# Side-chain substitutions in a minibinder for the 3-isopropylmalate dehydratase small subunit

Target sequence: MTIIKGKVYRAGDNIDTDAIIPARHLMTTDGKELAKHAMEDYDKDFSKKPHDIMVAGTNFGQGSSREHAPLCLKASGVKCIVAKSFARIFFRNCINLGLPAVACEKADEIGSEAEIDIEKGEIKSNGKTLAFKPYSKEVSEILSSGGLISMLKKQLKES

Starting binder sequence: NKEELEDKKEFIIFLIENFLDILEKGDDEESIGYLAIIYEKIEKLISEEEELEEEFGDKLEELGRMLAEAERRYRRR

In silico complex, binder last:
């Protein structure tokens, strides 16, 4: 399944890892617990708003290299993050967790709902079709496996 | 094919970073298996292009020594 459809939560530029998950909540690695606090300091009402797809501006996920940040978003029900750009370590952590992170220069044009075709590199929203670079074959395999560790476990069993 | 080469470089870096992260977190049998699989993937990708071997060959040798050391620590347990 490479089609992700849902309602959009919009955030701005330079959303750092403290905005995504405050440091005071990093005492647990339980995704369900972390999800309760996703975006808590940025938007108190995040959990009450639709957020199947998160759309953001530049440099999403900057700051410390905490894996809790993409984990809390995935556990809160975010199925895909679309941003103009990502901090490199945050992007890596998304891929490792099997959470698609999509760079799209025209992310501002995405409306309140979107349909994302990961394989084709297309986003349909507001009567428009926006393009993004599809993942390489190697990254796509990791995502379809549900993350890097899941893929490695499968390959270790097959060896 | 310039875009494909850059994709391979970025993926090799991604694999190296994950190798180091897994190595730091443990040296149990399962982790050693993961490191060996990642090492093999890096080795294959580097062998595909002379430029990749030039850029990453020394790093691959370093990772190989780290893997061998991790295997020795595990066997001493």
């Amino acid at each position: 399944m490479t089609i992700i459809k849902g309602k959009v939560y919009r955030a701005g530029d330079n959303i750092d890892t403290d905005a995504i998950i405050p440091a005071r909540h990093l005492m647990t690695t339980d995704g369900k617990e972390l999800a309760k606090h996703a975006m808590e300091d940025y938007d108190k009402d995040f959990s009450k708003k639709p957020h199947d797809i998160m759309v953001a501006g530049t440099n999403f996920g900057q700051g410390s290299s905490r894996e809790h940040a993409p984990l809390c978003l995935k556990a809160s029900g975010v199925k895909c993050i679309v941003a103009k750009s990502f901090a490199r370590i945050f992007f890596r952590n998304c891929i490792n967790l099997g959470l698609p992170a999509v760079a799209c220069e025209k992310a501002d044009e995405i409306g309140s709902e979107a349909e994302i075709d990961i394989e084709k590199g297309e986003i349909k929203s507001n009567g428009k079709t926006l393009a993004f670079k599809p993942y390489s074959k190697e990254v796509s395999e990791i995502l379809s496996s549900g993350g890097l560790i899941s893929m490695l476990k499968k390959q270790l069993k097959e060896s | 094919n310039k875009e494909e080469l850059e994709d391979k470089k970025e993926f090799i870096i991604f694999l190296i970073e994950n190798f180091l992260d897994i190595l730091e977190k443990g040296d149990d049998e399962e982790s050693i298996g993961y490191l060996a699989i990642i090492y093999e993937k890096i080795e294959k990708l580097i062998s595909e292009e002379e430029e990749l071997e030039e850029e990453f060959g020394d790093k691959l040798e370093e990772l190989g020594r780290m893997l061998a050391e991790a295997e020795r620590r595990y066997r001493r347990r």

The target is the small subunit of 3-isopropylmalate dehydratase from an unclassified member of Candidatus Micrarchaeota, and the binder is a helical protein of 77 residues. All structures and binding outcomes here come from computed models of the complex, and none is measured.

The site is largely helical. Helix 1 of the binder runs past target K133, E138, V139 and I142 toward target R88, R92, N96 and L148. Helix 2 lies against target I149, L152, K153, Q155 and L156. Each design makes one substitution in the parent, the best sequence up to that point, and is compared with it.

## 1. I to Y at position 37

If the binder undergoes the substitution of I to Y at position 37, its complex with the target is predicted to form far less readily. In helix 2, I37 packs against target L152, Q155 and L156. Y37 keeps L152 and Q155 and adds a hydrogen bond to the latter, but loses L156.

Elsewhere, binder K41 loses its own hydrogen bond to Q155, binder F11 leaves target V139, and the backbone of binder E17 gains a hydrogen bond to target R92. A compact aliphatic side chain probably fits this leucine-rich surface better than a long polar ring. The parent is retained.

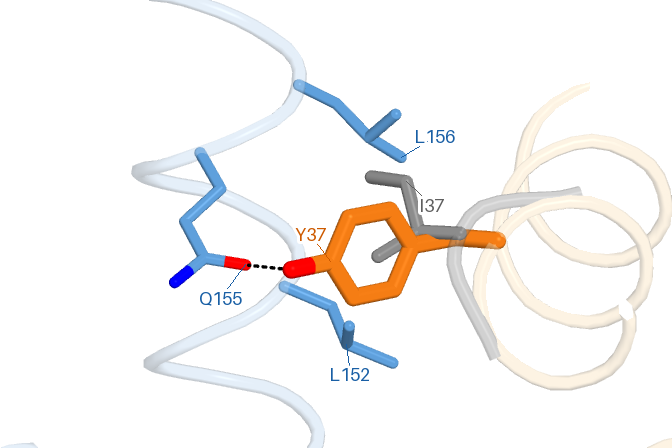
I to Y at position 37 beside target L152, Q155 and L156, with the old side chain in gray, the new one in orange and target residues in blue. In every panel, a dashed line is a polar contact in that particular model; a bond that most other predictions lack is treated as absent in the text.

## 2. E to A at position 50

Incorporating E to A at position 50 is expected to leave affinity essentially unaltered. The position lies in helix 3, and neither side chain makes sustained contact with the target, which probably explains why removing the charge matters so little. The substitution is not kept.

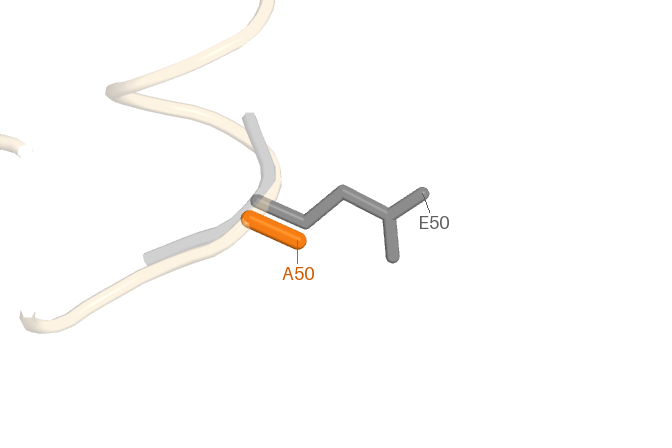
E to A at position 50, with no target residue near enough to be drawn.

## 3. E to Y at position 17

Once E to Y at position 17 is in the sequence, predicted affinity is about the same. E17, in helix 1, forms salt bridges with target R88 and R92 and packs against R92, whereas Y17 only grazes target R92 and N93. These salt bridges appear to contribute little overall, perhaps because pairing exposed charges scarcely repays the cost of displacing their water. E17 stays.

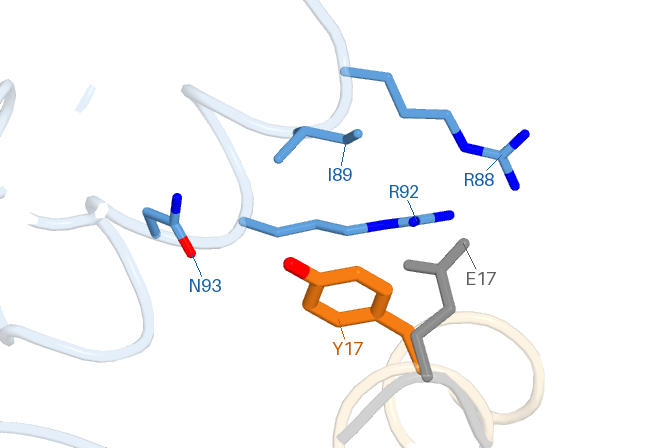
E to Y at position 17, near target R88, I89, R92 and N93.

## 4. N to T at position 18

The variant with N to T at position 18 gives a predicted loss of affinity. N18, in helix 1, hydrogen-bonds to target N96 and packs against target L148. T18 preserves only the packing, plausibly because its short, branched side chain cannot place a polar group where the amide sits.

Binder D7 also loses its salt bridge to target K133, and binder F11 and Y34 lose contact with target V139 and I149, respectively. The cost may therefore extend beyond the local hydrogen bond. The parent stands.

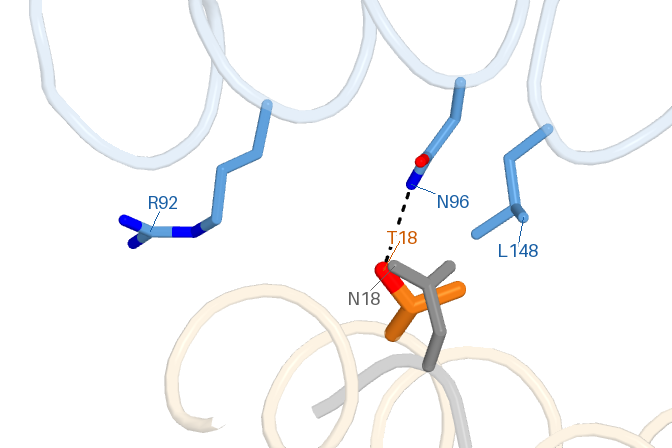
N to T at position 18, with target R92, N96 and L148.

## 5. N to E at position 18

If the binder undergoes the substitution of N to E at position 18, the modelled complex forms less readily. E18 keeps both the hydrogen bond to target N96 and the packing on L148, and adds a salt bridge to target R92, while binder F11 loses target V139. The local contacts do not explain the decline. Since shorter T and longer E both fall short, the exact reach of asparagine may matter, and N18 is retained.

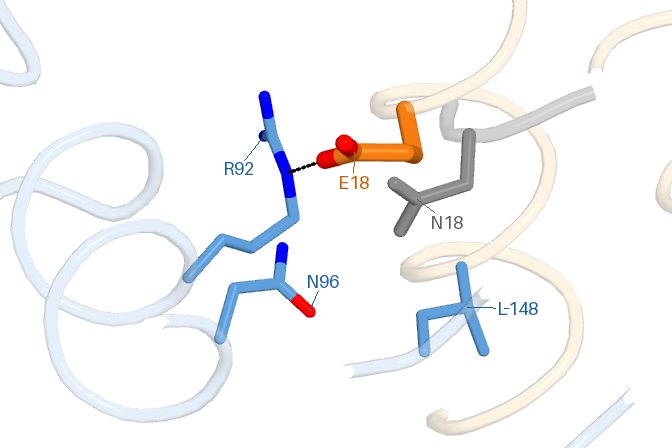
N to E at position 18, with target R92, N96 and L148.

## 6. E to R at position 17

Incorporating E to R at position 17 has little effect on computed affinity. The salt bridges to target R88 and R92 disappear, and R17 packs against R92 with the like charges close together. Tolerance of a charge reversal, alongside the tyrosine result, suggests that this position depends little on electrostatic pairing. The parent is unchanged.

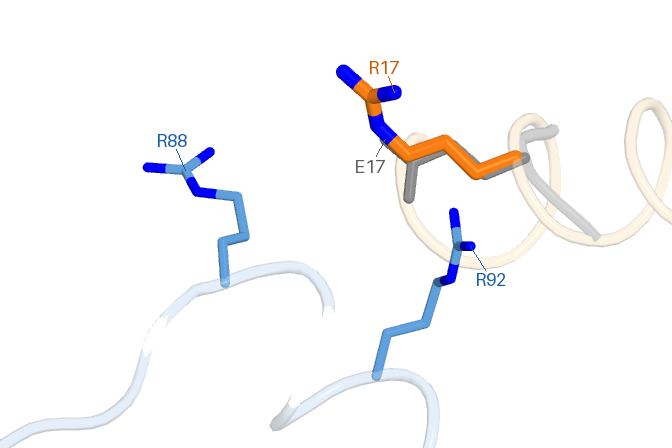
E to R at position 17, opposite target R88 and R92.

## 7. D to Q at position 7

Once D to Q at position 7 is in the sequence, affinity is predicted to be roughly unchanged. D7, early in helix 1, forms a salt bridge with K133 in a target loop. Neutral Q7 makes only glancing contact with target K133 and S136. The charge appears dispensable, possibly because binder E3 also pairs with K133. The substitution is not carried forward.

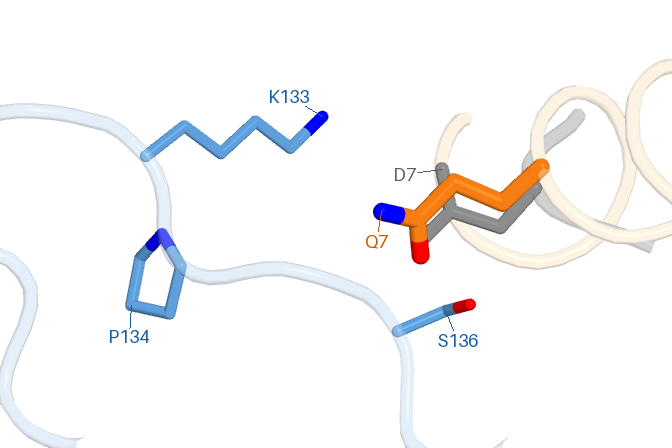
D to Q at position 7, near target K133, P134 and S136.

## 8. I to L at position 22

The variant with I to L at position 22 shows predicted affinity on a par with the parent. I22, in helix 1, just brushes target I149 and L152, and L22 has no persistent target contact. The exchange preserves size and hydrophobicity at a marginal position, so little seems to be at stake. I22 remains.

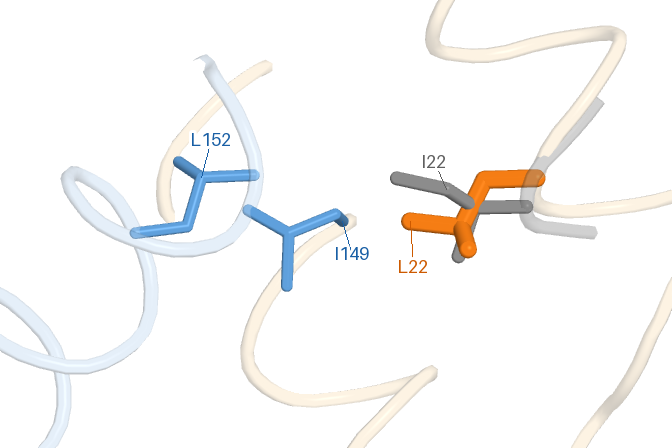
I to L at position 22, with target I149 and L152.

## 9. F to M at position 14

If the binder undergoes the substitution of F to M at position 14, the complex is predicted to form more readily. F14, in the middle of helix 1, packs against target R92, I95, N96 and I142. M14 retains R92 and I95 but gives up N96 and I142.

The gain thus comes without any new contact to account for it. One possibility is that slender, flexible methionine settles into this partly polar surface more easily than a rigid ring. This design becomes the parent.

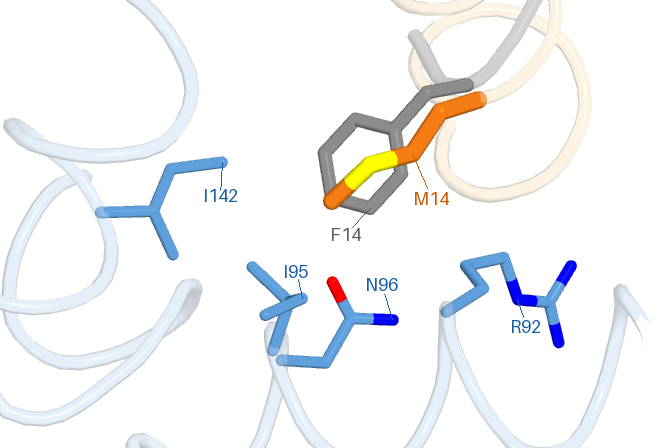
F to M at position 14, among target R92, I95, N96 and I142.

## 10. N to H at position 18

Incorporating N to H at position 18 into the M14 parent sharply reduces predicted affinity. N18 bonds to target N96 and rests on L148, but the histidine variant yields no reliable binding arrangement, so its contacts cannot be described. The ring may be too bulky for a position that seems to require a close fit. The substitution is discarded.

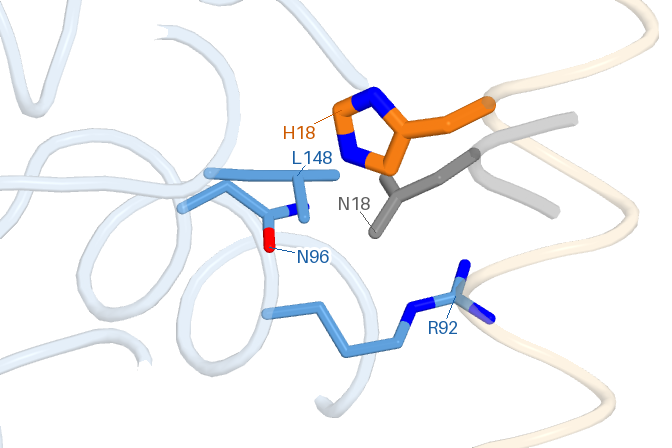
N to H at position 18, with target R92, N96 and L148.

## 11. F to Y at position 11

Once F to Y at position 11 is in the sequence, modelled affinity is much the same. F11, in helix 1, packs against target E138, V139 and I142. Y11 keeps only E138, and binder M14 loses target I95. That this hydrophobic packing can go without a clear penalty suggests that the phenylalanine ring offers little net benefit. The parent is kept.

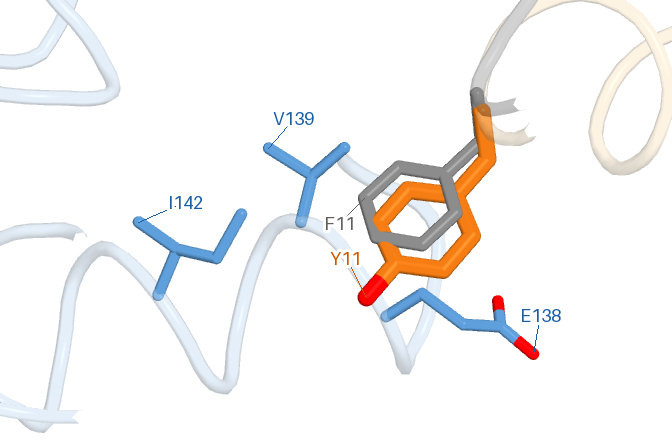
F to Y at position 11, beside target E138, V139 and I142.

## 12. D to Y at position 7

The variant with D to Y at position 7 shows a predicted drop in affinity. The salt bridge to target K133 gives way to a hydrogen bond and packing against the same lysine. Loss of charge alone is an unlikely cause, because glutamine is tolerated. The ring may instead be too bulky beside this loop, although the contacts do not establish that. D7 is retained.

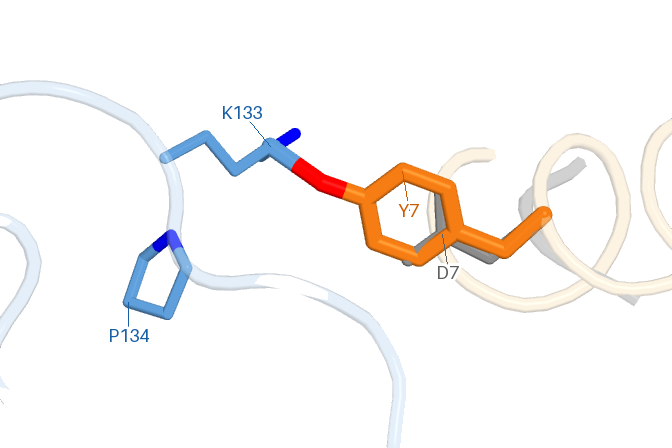
D to Y at position 7, next to target K133 and P134.

## 13. I to W at position 38

If the binder undergoes the substitution of I to W at position 38, the complex is expected to form much less readily. I38, in helix 2, packs against target L152, and W38 extends that contact to L148 and M151. Binder N18 gains a hydrogen bond to target R92, while binder E3 stops packing on target K133.

The wider contact does not account for the loss. The large indole may crowd the region around L148, where N18 also sits, and shift the binder. The parent stands.

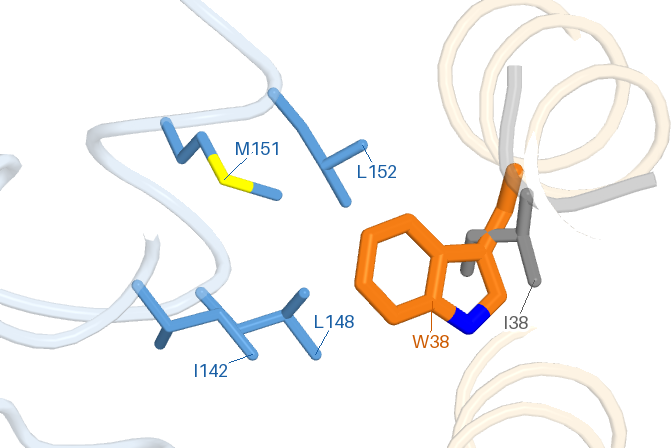
I to W at position 38, with target I142, L148, M151 and L152.

## 14. N to Q at position 18

Incorporating N to Q at position 18 greatly reduces predicted affinity. Q18 preserves the hydrogen bond to target N96 and the packing on L148, although binder Y34 loses target I149. Such similar contacts do not explain so large a loss. Glutamine differs only by an extra methylene, which, together with the T, E and H results, points to a requirement for asparagine's length and shape. N18 stays.

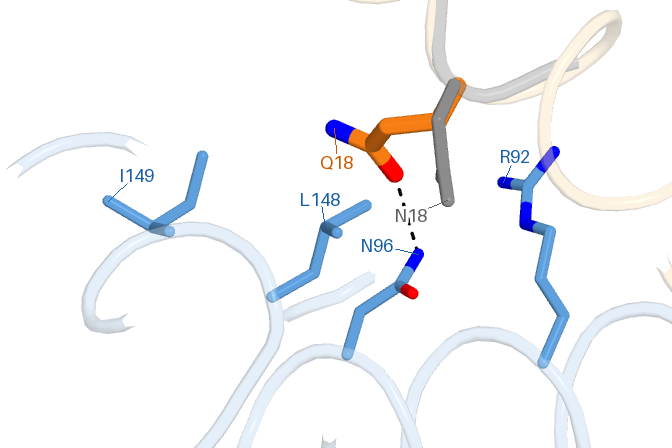
N to Q at position 18, with target R92, N96, L148 and I149.

## 15. F to A at position 11

Once F to A at position 11 is in the sequence, predicted affinity is higher. Of the F11 contacts with target E138, V139 and I142, A11 keeps only E138. Other contacts rearrange: binder M14 trades target I95 for V139, binder K41 gains a salt bridge to target E141, and binder L45 packs against E138.

Removing the ring probably lets both binder helices settle against this target helix, and alanine itself favors helical structure. Tyrosine gives up the same contacts but keeps the bulk, which could explain why it brings no gain. This design, carrying A11 and M14, becomes the parent.

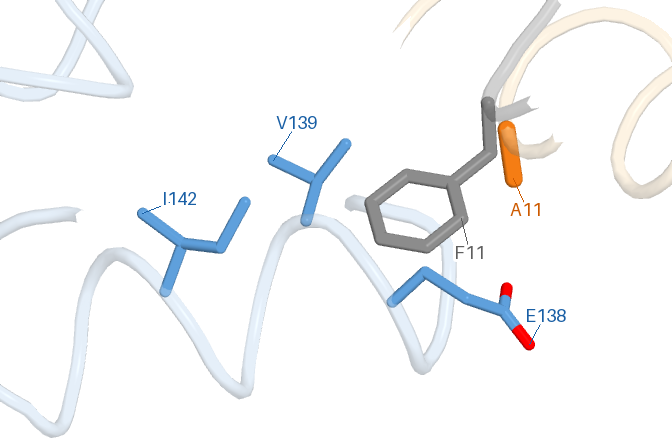
F to A at position 11, beside target E138, V139 and I142.

## 16. I to D at position 37

The variant with I to D at position 37 gives a large predicted loss of affinity. I37 packs against target L152, Q155 and L156, whereas D37 only skims L152 and Q155. Binder D21 also moves away from the like charge of target E67, with no evident compensating benefit.

A short carboxylate is poorly suited to covering leucines. Both D and Y lose L156, suggesting that aliphatic packing across this patch is what matters. The parent is retained.

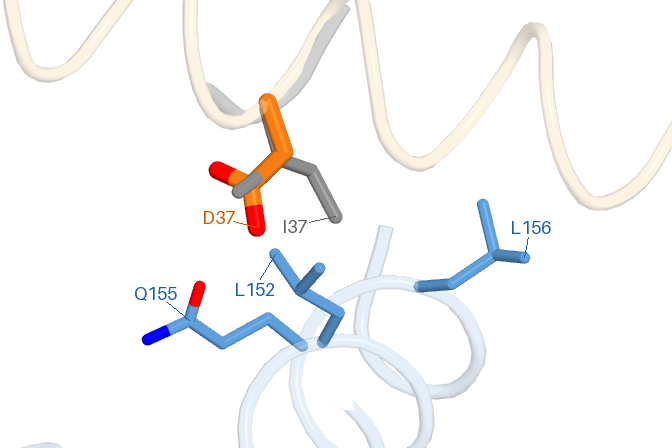
I to D at position 37, facing target L152, Q155 and L156.

## The resulting binder

The best overall is design 15, which carries F to M at position 14 and F to A at position 11. Its predicted binding is far better than that of the starting binder, and its interface is modelled with confidence.

Final binder sequence: NKEELEDKKEAIIMLIENFLDILEKGDDEESIGYLAIIYEKIEKLISEEEELEEEFGDKLEELGRMLAEAERRYRRR

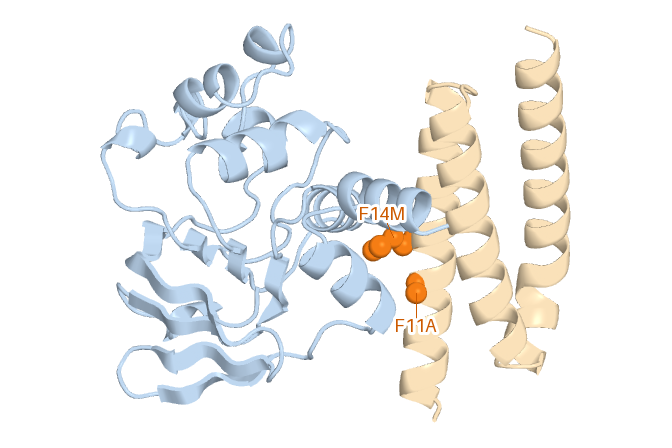
The whole final complex, with the target in pale blue, the binder in pale orange and the side chains that differ from the start, A11 and M14, as orange spheres.

## What the predictions favor at this site

The predicted interface depends most clearly on binder positions 18, 37 and 38. Position 18 favors asparagine, bonded to target N96 and packed on L148, over T, E, H or Q. Positions 37 and 38 favor isoleucine against target L152, with I37 also covering Q155 and L156. Y or D at 37 and W at 38 are best avoided.

On helix 1, the predictions favor less bulk: alanine at 11 against target E138, and flexible methionine at 14, which in the final model packs on target F91, R92 and V139. Binder Y34 on target L152, K153 and L156, and binder K41 on target E141, M151 and Q155, also line the interface, but their importance is untested.

The salt bridges at binder positions 7 and 17 appear individually dispensable, though tyrosine at 7 is disfavored. Positions 22 and 50 tolerate the substitutions tried. Overall, the predictions favor closely fitting side chains of modest size and argue against introducing large rings simply to add contact.